The target is a DUF4367 domain-containing protein from Hungatella: MIANPFVDCQTMETAAEVAGFEFRTPEQVEGISEKKIQAVDQEMIQVIYSADENQILIRKAPGTRNISGDYNNYQKEETITVDERQVTLKGNDGVISLATWSANDYSYSIYVSAGMAQDSIVSLVQAIH

The starting binder is a nanobody of 119 residues: EVQLLESGGGEVQPGGSLRLSCAASGFTLSDYAMSWYRQAPGKQREWVSHITYGGSTYYAESVKGRFTISRDNAKNTLYLQMSSLRAEDTAVYYCARRDFIPFGFLLVWGQGTLVTVKP

Predicted starting complex, target first:
């Protein structure tokens, strides 16, 4: 039997204790009704913001590898600078579905199932540490 | 190309020891949580042990105190040191890499190495 490595956490502080590092994400995201925090022992924190037809998945883990798990081909790929961070944006049809970056030996990702305007995802990146 | 290649299996008497190796290629082993699983004839594959990215180790109750998982990052190789082997340890042993996917995870498997514990 394969055990699920993600443990539900009630707070970011509890998730930080499980994963061994701090992670800051927005308290609220516009249009989102649910927030779930999960951690993997010594490896990752993920935060899921959910509404009816949209999910936003935000992850942090040690290292510099792509941690999003999203290897889909996208029409657009562009690297921009957000507050001294080099962020790779990927998307189709004028919206962004994936943002990835590394900072201070941590990897980060944002996945947005319904897509998001570039200005909106930049605002999310700015709130994530 | 990502590959996991297990070796070190063989026949051993009860109470004996073996060290299994899993050579990883196409990726850096220390970037992932790595696991050992085993499958006895006619049974479902079961978890044996894993080592997290941060180096913490975990074991199934049936092998705790007898098996030790470790890795050598310079050789990009995962190990399972098995001691005090019993007949019920007879199985094909697999190493696995844990890949995160959106909202979840999956396992990338090696080909397996057979361990037979015979009287």
């Amino acid at each position: 039997m394969i055990a699920n490595p993600f443990v539900d956490c009630q707070t970011m502080e509890t998730a930080a204790e499980v994963a061994g590092f701090e992670f800051r994400t927005p308290e609220q995201v516009e249009g989102i009704s649910e927030k779930k925090i999960q951690a993997v022992d010594q490896e990752m924190i993920q935060v899921i913001y959910s509404a009816d037809e949209n999910q936003i998945l935000i992850r942090k883990a040690p290292g510099t590898r792509n941690i999003s798990g999203d290897y889909n081909n996208y029409q657009k790929e562009e690297t921009i600078t957000v507050d001294e961070r080099q962020v790779t944006l990927k998307g189709n049809d004028g919206v962004i579905s994936l943002a990835t970056w590394s900072a201070n030996d941590y990897s980060y990702s944002i996945y947005v199932s319904a897509g998001m305007a570039q200005d909106s995802i930049v605002s999310l990146v700015q709130a994530i540490h | 190309e990502v590959q996991l290649l297990e070796s070190g299996g063989g026949e051993v008497q009860p109470g004996g020891s073996l060290r299994l190796s899993c050579a990883a290629s196409g990726f850096t082993l220390s970037d992932y949580a790595m696991s050992w699983y085993r499958q006895a004839p006619g049974k479902q594959r079961e978890w044996v042990s894993h080592i997290t990215y941060g180096g913490s180790t975990y074991y199934a109750e049936s092998v705790k105190g007898r098996f030790t998982i470790s890795r050598d990052n310079a050789k990009n190789t995962l190990y399972l040191q098995m001691s005090s082997l019993r007949a019920e340890d007879t199985a094909v042993y697999y190493c696995a890499r844990r890949d995160f996917i959106p909202f979840g995870f999956l396992l990338v498997w090696g080909q397996g190495t057979l361990v037979t514990v015979k009287p």

The site includes the target's N-terminal loop (I2 to F6), the stretch from V40 to M44, strand residues Q55, L57, R59, P62 and Y111, and a loop carrying R65, G69 and D70. The nanobody meets it with all three CDRs and with framework residues Y37 and W109. Numbering is sequential along each chain and follows no antibody scheme. All structures and effects of mutations described here are computed predictions, not measurements.

## Trial 1: Y53V + F103P

Binding is evaluated for Y53V + F103P, which is predicted to hurt it. In the starting design, CDR2 residue Y53 makes a backbone hydrogen bond to target E43 and rests on target P62, while F103 in CDR3 lies against target I48, Q55, L57 and Y111. The variant loses both aromatic rings and has no reliable modelled position, so neither mutation can be singled out. The starting design remains the running best.

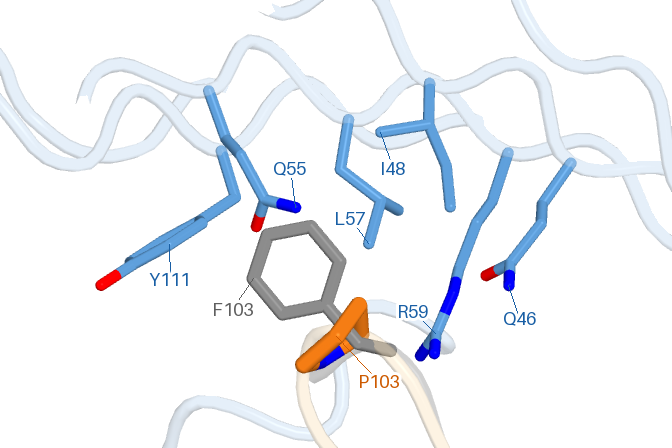
F103P beside target Q55, L57 and Y111, with the old side chain gray, the new one orange and target residues blue. Only one of the repeated predictions is pictured each time, with dashes for its possible hydrogen bonds; the text follows the consensus of the predictions, so the two can differ.

## Trial 2: R98F + F105L

With R98F + F105L on the binder, predicted affinity decreases relative to the running best. Both positions are in CDR3. R98 forms a salt bridge with target E43 and touches target P5, and F105 covers target I2, N4 and P5. The variant cannot be placed with confidence. Phenylalanine cannot pair with a charge and leucine offers less surface than a ring, so either could contribute. Neither is kept.

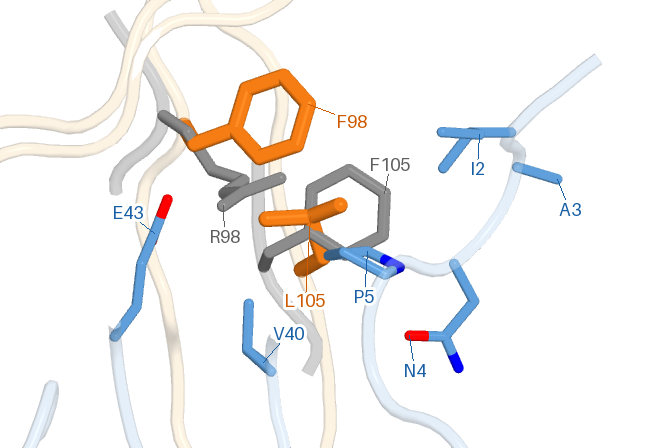
R98F + F105L with target I2, N4, P5 and E43.

## Trial 3: A33K + I101Q

The binder is modified through A33K + I101Q, and its computed affinity falls sharply. A33 in CDR1 only grazes target E43, and I101 in CDR3 hydrogen-bonds through its backbone to target R59. A lysine near a glutamate looks attractive, yet no dependable complex emerges. Crowding at binder position 33 is possible, but cannot be separated from the effect of the glutamine. The pair is dropped.

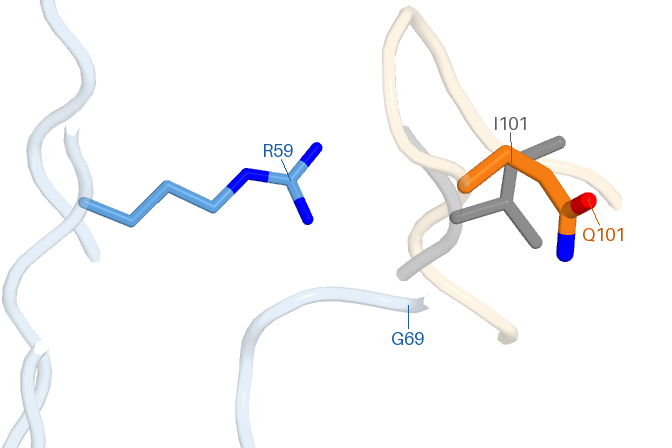
I101Q with target R59 and G69.

## Trial 4: I101M

The modelled interaction of the I101M variant loses strength against the running best. Methionine keeps the backbone hydrogen bond that isoleucine makes to target R59, so the contacts do not explain the decline. The starting design stays in place.

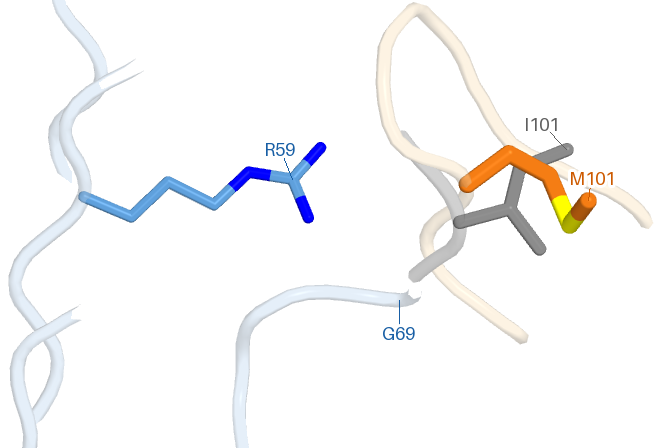
I101M beside target R59 and G69.

## Trial 5: A33H + F105L

With A33H + F105L in place, the target is predicted to be engaged far worse than by the running best. Histidine adds bulk to CDR1 near target E43, and leucine replaces the CDR3 ring that lies on target I2, N4 and P5. The new contacts are too uncertain to read. Both changes resemble earlier unfavorable ones, but neither is tested alone, and both are set aside.

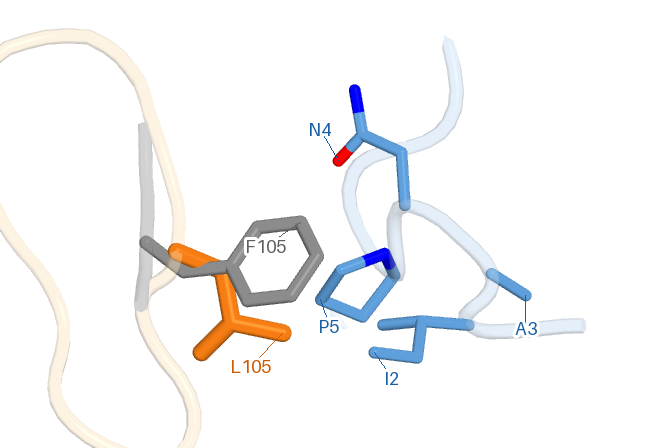
F105L with target I2, A3, N4 and P5.

## Trial 6: Y53V + G54L

Evaluated together, Y53V + G54L help predicted binding. In CDR2, V53 packs against target E43, giving up the tyrosine's backbone hydrogen bond and its contact with target P62. Where G54 hardly reaches target Q42, L54 rests on both Q42 and P62 of the target, suggesting that leucine takes over and extends the packing.

Elsewhere, binder Y58 gains packing with target D41, and binder F100 picks up contact with target E43 as binder T52 loses it. This variant becomes the running best.

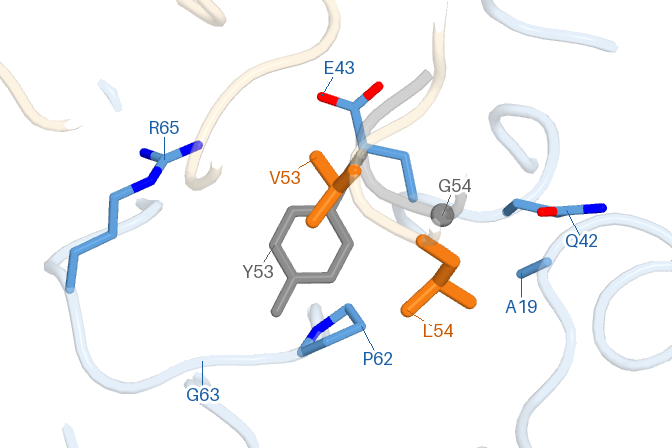
Y53V + G54L with target Q42, E43 and P62.

## Trial 7: Y32T + F103M

For the Y32T + F103M variant, expected affinity decreases relative to the running best. Y32 in CDR1 leans on target R65, whereas threonine only brushes target R65 and E43. In CDR3, M103 retains target Q55 but loses the phenylalanine's packing with target I48, L57 and Y111. Either missing ring could account for the decline, and neither mutation is carried forward.

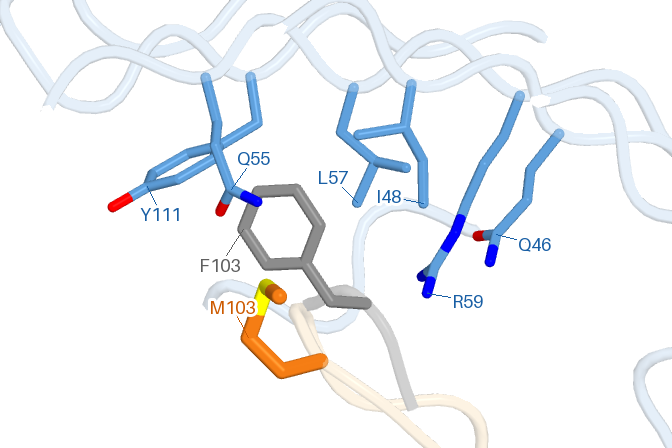
F103M with target I48, Q55, L57 and Y111.

## Trial 8: F100E

When F100E modifies the binder, its predicted affinity falls steeply. F100 in CDR3 sits against target F6, V40, E43 and M44, and the glutamate variant finds no convincing bound arrangement. The likely reason is that a charged group is costly to bury against mostly nonpolar side chains, particularly beside the negative charge of target E43. The binder keeps F100.

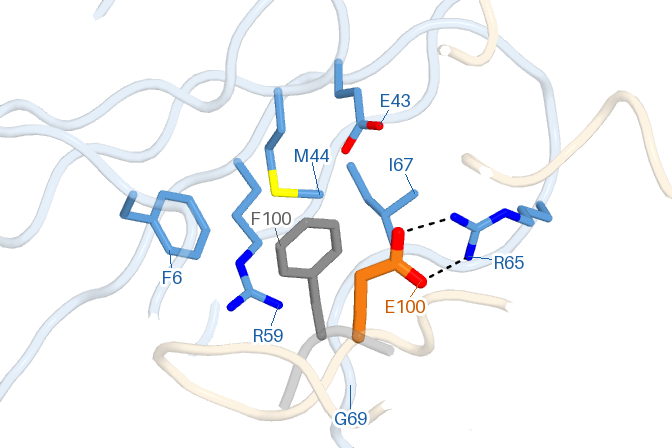
F100E with target F6, E43, M44 and R59.

## Trial 9: I101D + P102D

The computed interaction of the I101D + P102D variant keeps roughly the strength of the running best. In CDR3, D101 preserves the backbone hydrogen bond to target R59. P102 packs against target G69 and D70, while D102 only skims those residues and target R59. Binder F103 gains a backbone hydrogen bond to target Q46, which may offset the lost packing. With no clear gain, the running best is unchanged.

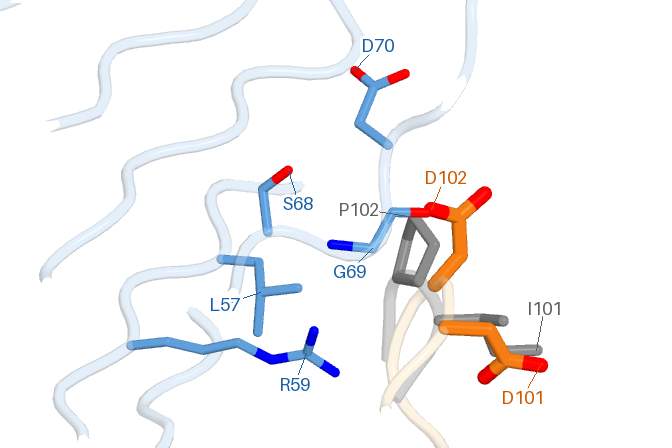
I101D + P102D with target R59, G69 and D70.

## Trial 10: F100D + F103A

With F100D + F103A in place, the modelled binder engages the target far worse than the running best does. Aspartate replaces the ring that meets target F6, V40 and M44, and alanine removes the ring lying on target I48, Q55, L57 and Y111. No trustworthy placement results. The outcome fits the poor showing of an acid at binder position 100 in trial 8, though the alanine may add to it. Both are discarded.

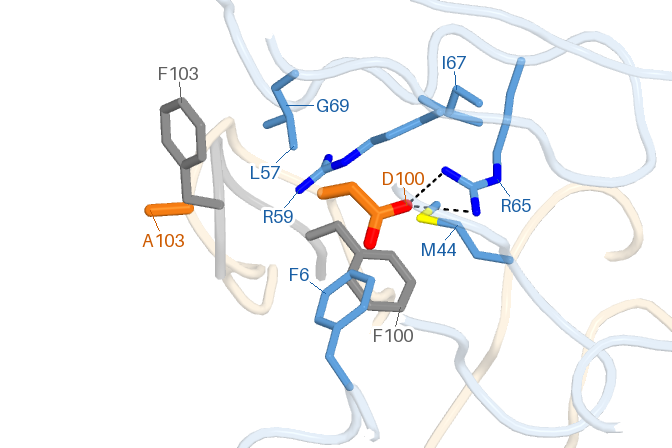
F100D + F103A with target F6, M44, L57 and R59.

## Trial 11: F103P

Binding is evaluated for F103P alone, which hurts it in the prediction. P103 makes a backbone hydrogen bond to target Q46 but gives up the packing with target I48, Q55, L57 and Y111. Its CDR3 neighbor P102 gains contact with target L57 and loses target D70. These new contacts apparently cannot replace a broad aromatic surface, so F103 stays.

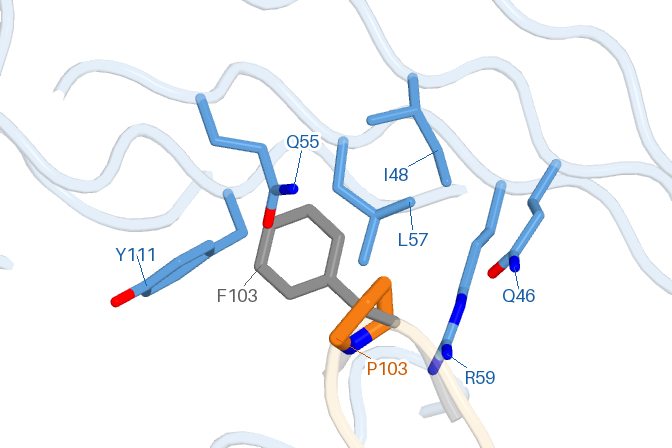
F103P with target Q46, I48, Q55, L57 and Y111.

## Trial 12: P102I

With P102I on the binder, predicted affinity increases relative to the running best. Proline at this CDR3 position touches target G69 and D70, while isoleucine touches target D70 and Y111. The branched nonpolar side chain probably helps by reaching the tyrosine ring that binder F103 also contacts. P102I joins Y53V + G54L in the running best.

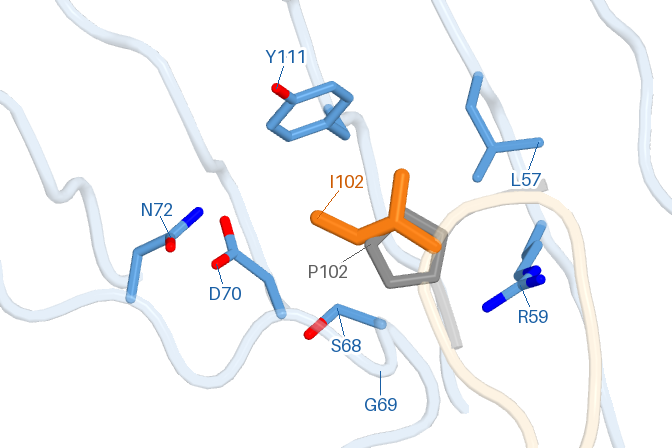
P102I with target G69, D70 and Y111.

## Trial 13: Y58E + R98E

The binder is altered through Y58E + R98E, and its expected affinity falls. Y58 in CDR2 hydrogen-bonds to target D41, whereas E58 puts a like charge beside it. In CDR3, E98 loses the arginine's salt bridge to target E43 and its packing with target P5, leaving no lasting contact.

Binder V53, L54 and F105 also lose packing with target E43, Q42 and N4, respectively, although binder F100 gains a backbone hydrogen bond to target R59. Repulsion from this acidic stretch of the target is a plausible cause, and the pair is not kept.

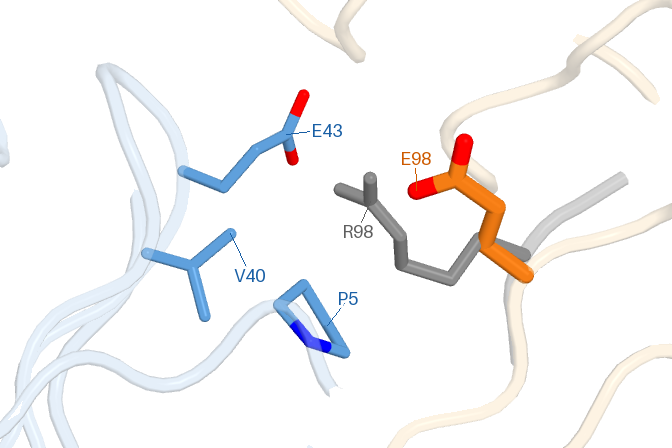
R98E with target P5, V40 and E43.

## Trial 14: F103P + L107F

The interaction made by the F103P + L107F variant is predicted to lose strength against the running best. P103 again forfeits the ring's packing and makes only glancing contact with target F6, Q46 and R59. Farther along CDR3, F107 touches target I2 just as leucine does, and binder I102 adds contact with target G69. Given trial 11, the proline is the likelier cause. Neither mutation is retained.

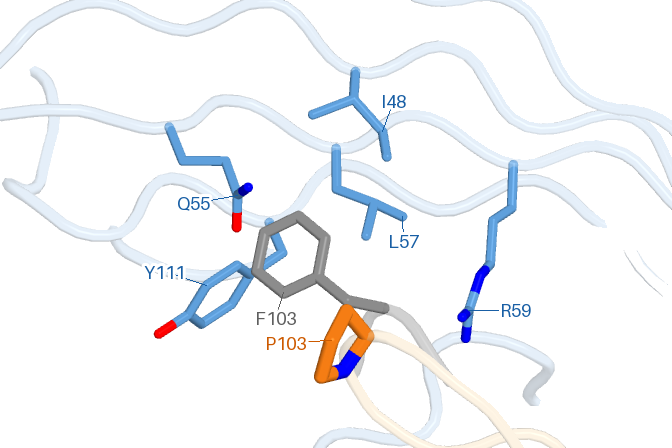
F103P with target I48, Q55, L57, R59 and Y111.

## Trial 15: I101G + F105W

With I101G + F105W in place, the target is predicted to be engaged better than by the running best. In CDR3, G101 holds the backbone hydrogen bond to target R59 without a side chain. W105 leaves target I2, keeps target N4 and P5, and adds target A3 and F6. It also hydrogen-bonds to the backbone of target A3, something an indole NH can do and a phenyl ring cannot.

Binder L54 gains a backbone-to-backbone hydrogen bond with target Q42, binder I102 a backbone bond to target R59, and binder F100 contact with target P5. Binder F103 and W109 lose target I48 and I2, respectively. The tryptophan's contacts and the glycine's flexibility may both matter, and both mutations are carried forward.

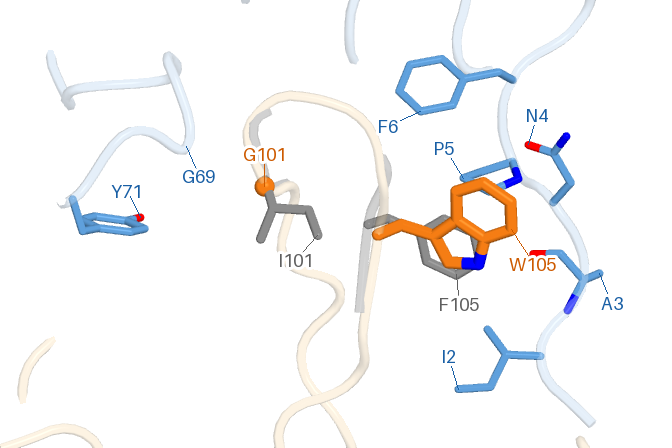
I101G + F105W with target A3, N4, P5, F6 and G69.

## Trial 16: Y32I + T52S

Binding is evaluated for Y32I + T52S, which is predicted to hurt it greatly. In CDR1, I32 scarcely reaches target E43 or R65, losing the tyrosine's packing against that arginine. In CDR2, S52 keeps the threonine's hydrogen bond and packing with target Q42.

Binder L54 loses its backbone bond to target Q42, while binder Y58 gains a hydrogen bond to that residue and binder W109 regains target I2. The lost ring and backbone bond may contribute, though the contacts do not fully explain so large a drop. The running best stands.

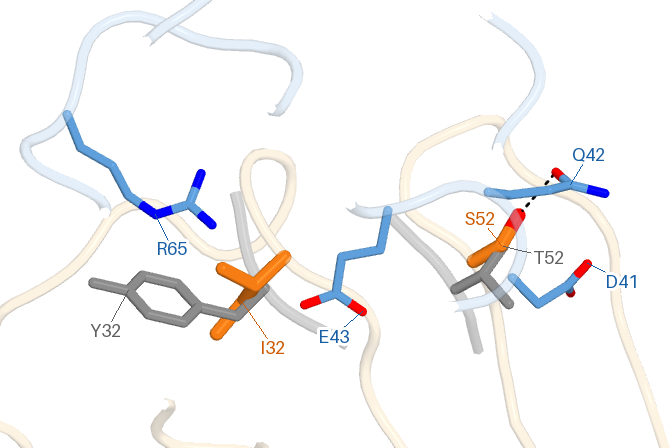
Y32I + T52S with target Q42, E43 and R65.

## What the target wants

The best design overall carries Y53V + G54L + I101G + P102I + F105W: EVQLLESGGGEVQPGGSLRLSCAASGFTLSDYAMSWYRQAPGKQREWVSHITVLGSTYYAESVKGRFTISRDNAKNTLYLQMSSLRAEDTAVYYCARRDFGIFGWLLVWGQGTLVTVKP

Its predicted binding ranks far above that of the starting design, and its interface is modelled with moderate confidence.

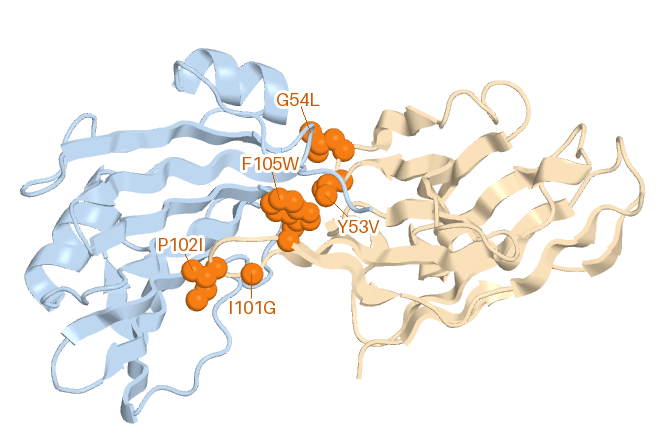
The whole final complex, with the target pale blue, the binder pale orange and side chains that differ from the start as orange spheres.

The predictions favor a CDR3 with large nonpolar side chains. Single mutations give the clearest support for three of them: F100 against target F6, V40 and M44, F103 against target Q55, L57 and Y111, and I102 reaching target Y111. Tryptophan at binder position 105, lying along the target's N-terminal loop, is favored together with glycine at 101, which meets target R59 through its backbone.

Evidence for the other positions comes from paired mutations and is less direct. It favors V53 with L54 against target Q42, E43 and P62, and an aromatic Y32 on target R65. It also favors a positive R98 opposite target E43 and a hydrogen-bonding Y58 at target D41.

The predictions argue against acids at binder position 100, proline or other nonaromatic replacements at 103, and methionine at 101. More tentatively, they disfavor acids at 58 and 98, bulky residues at 33, leucine at 105 and loss of the ring at 32.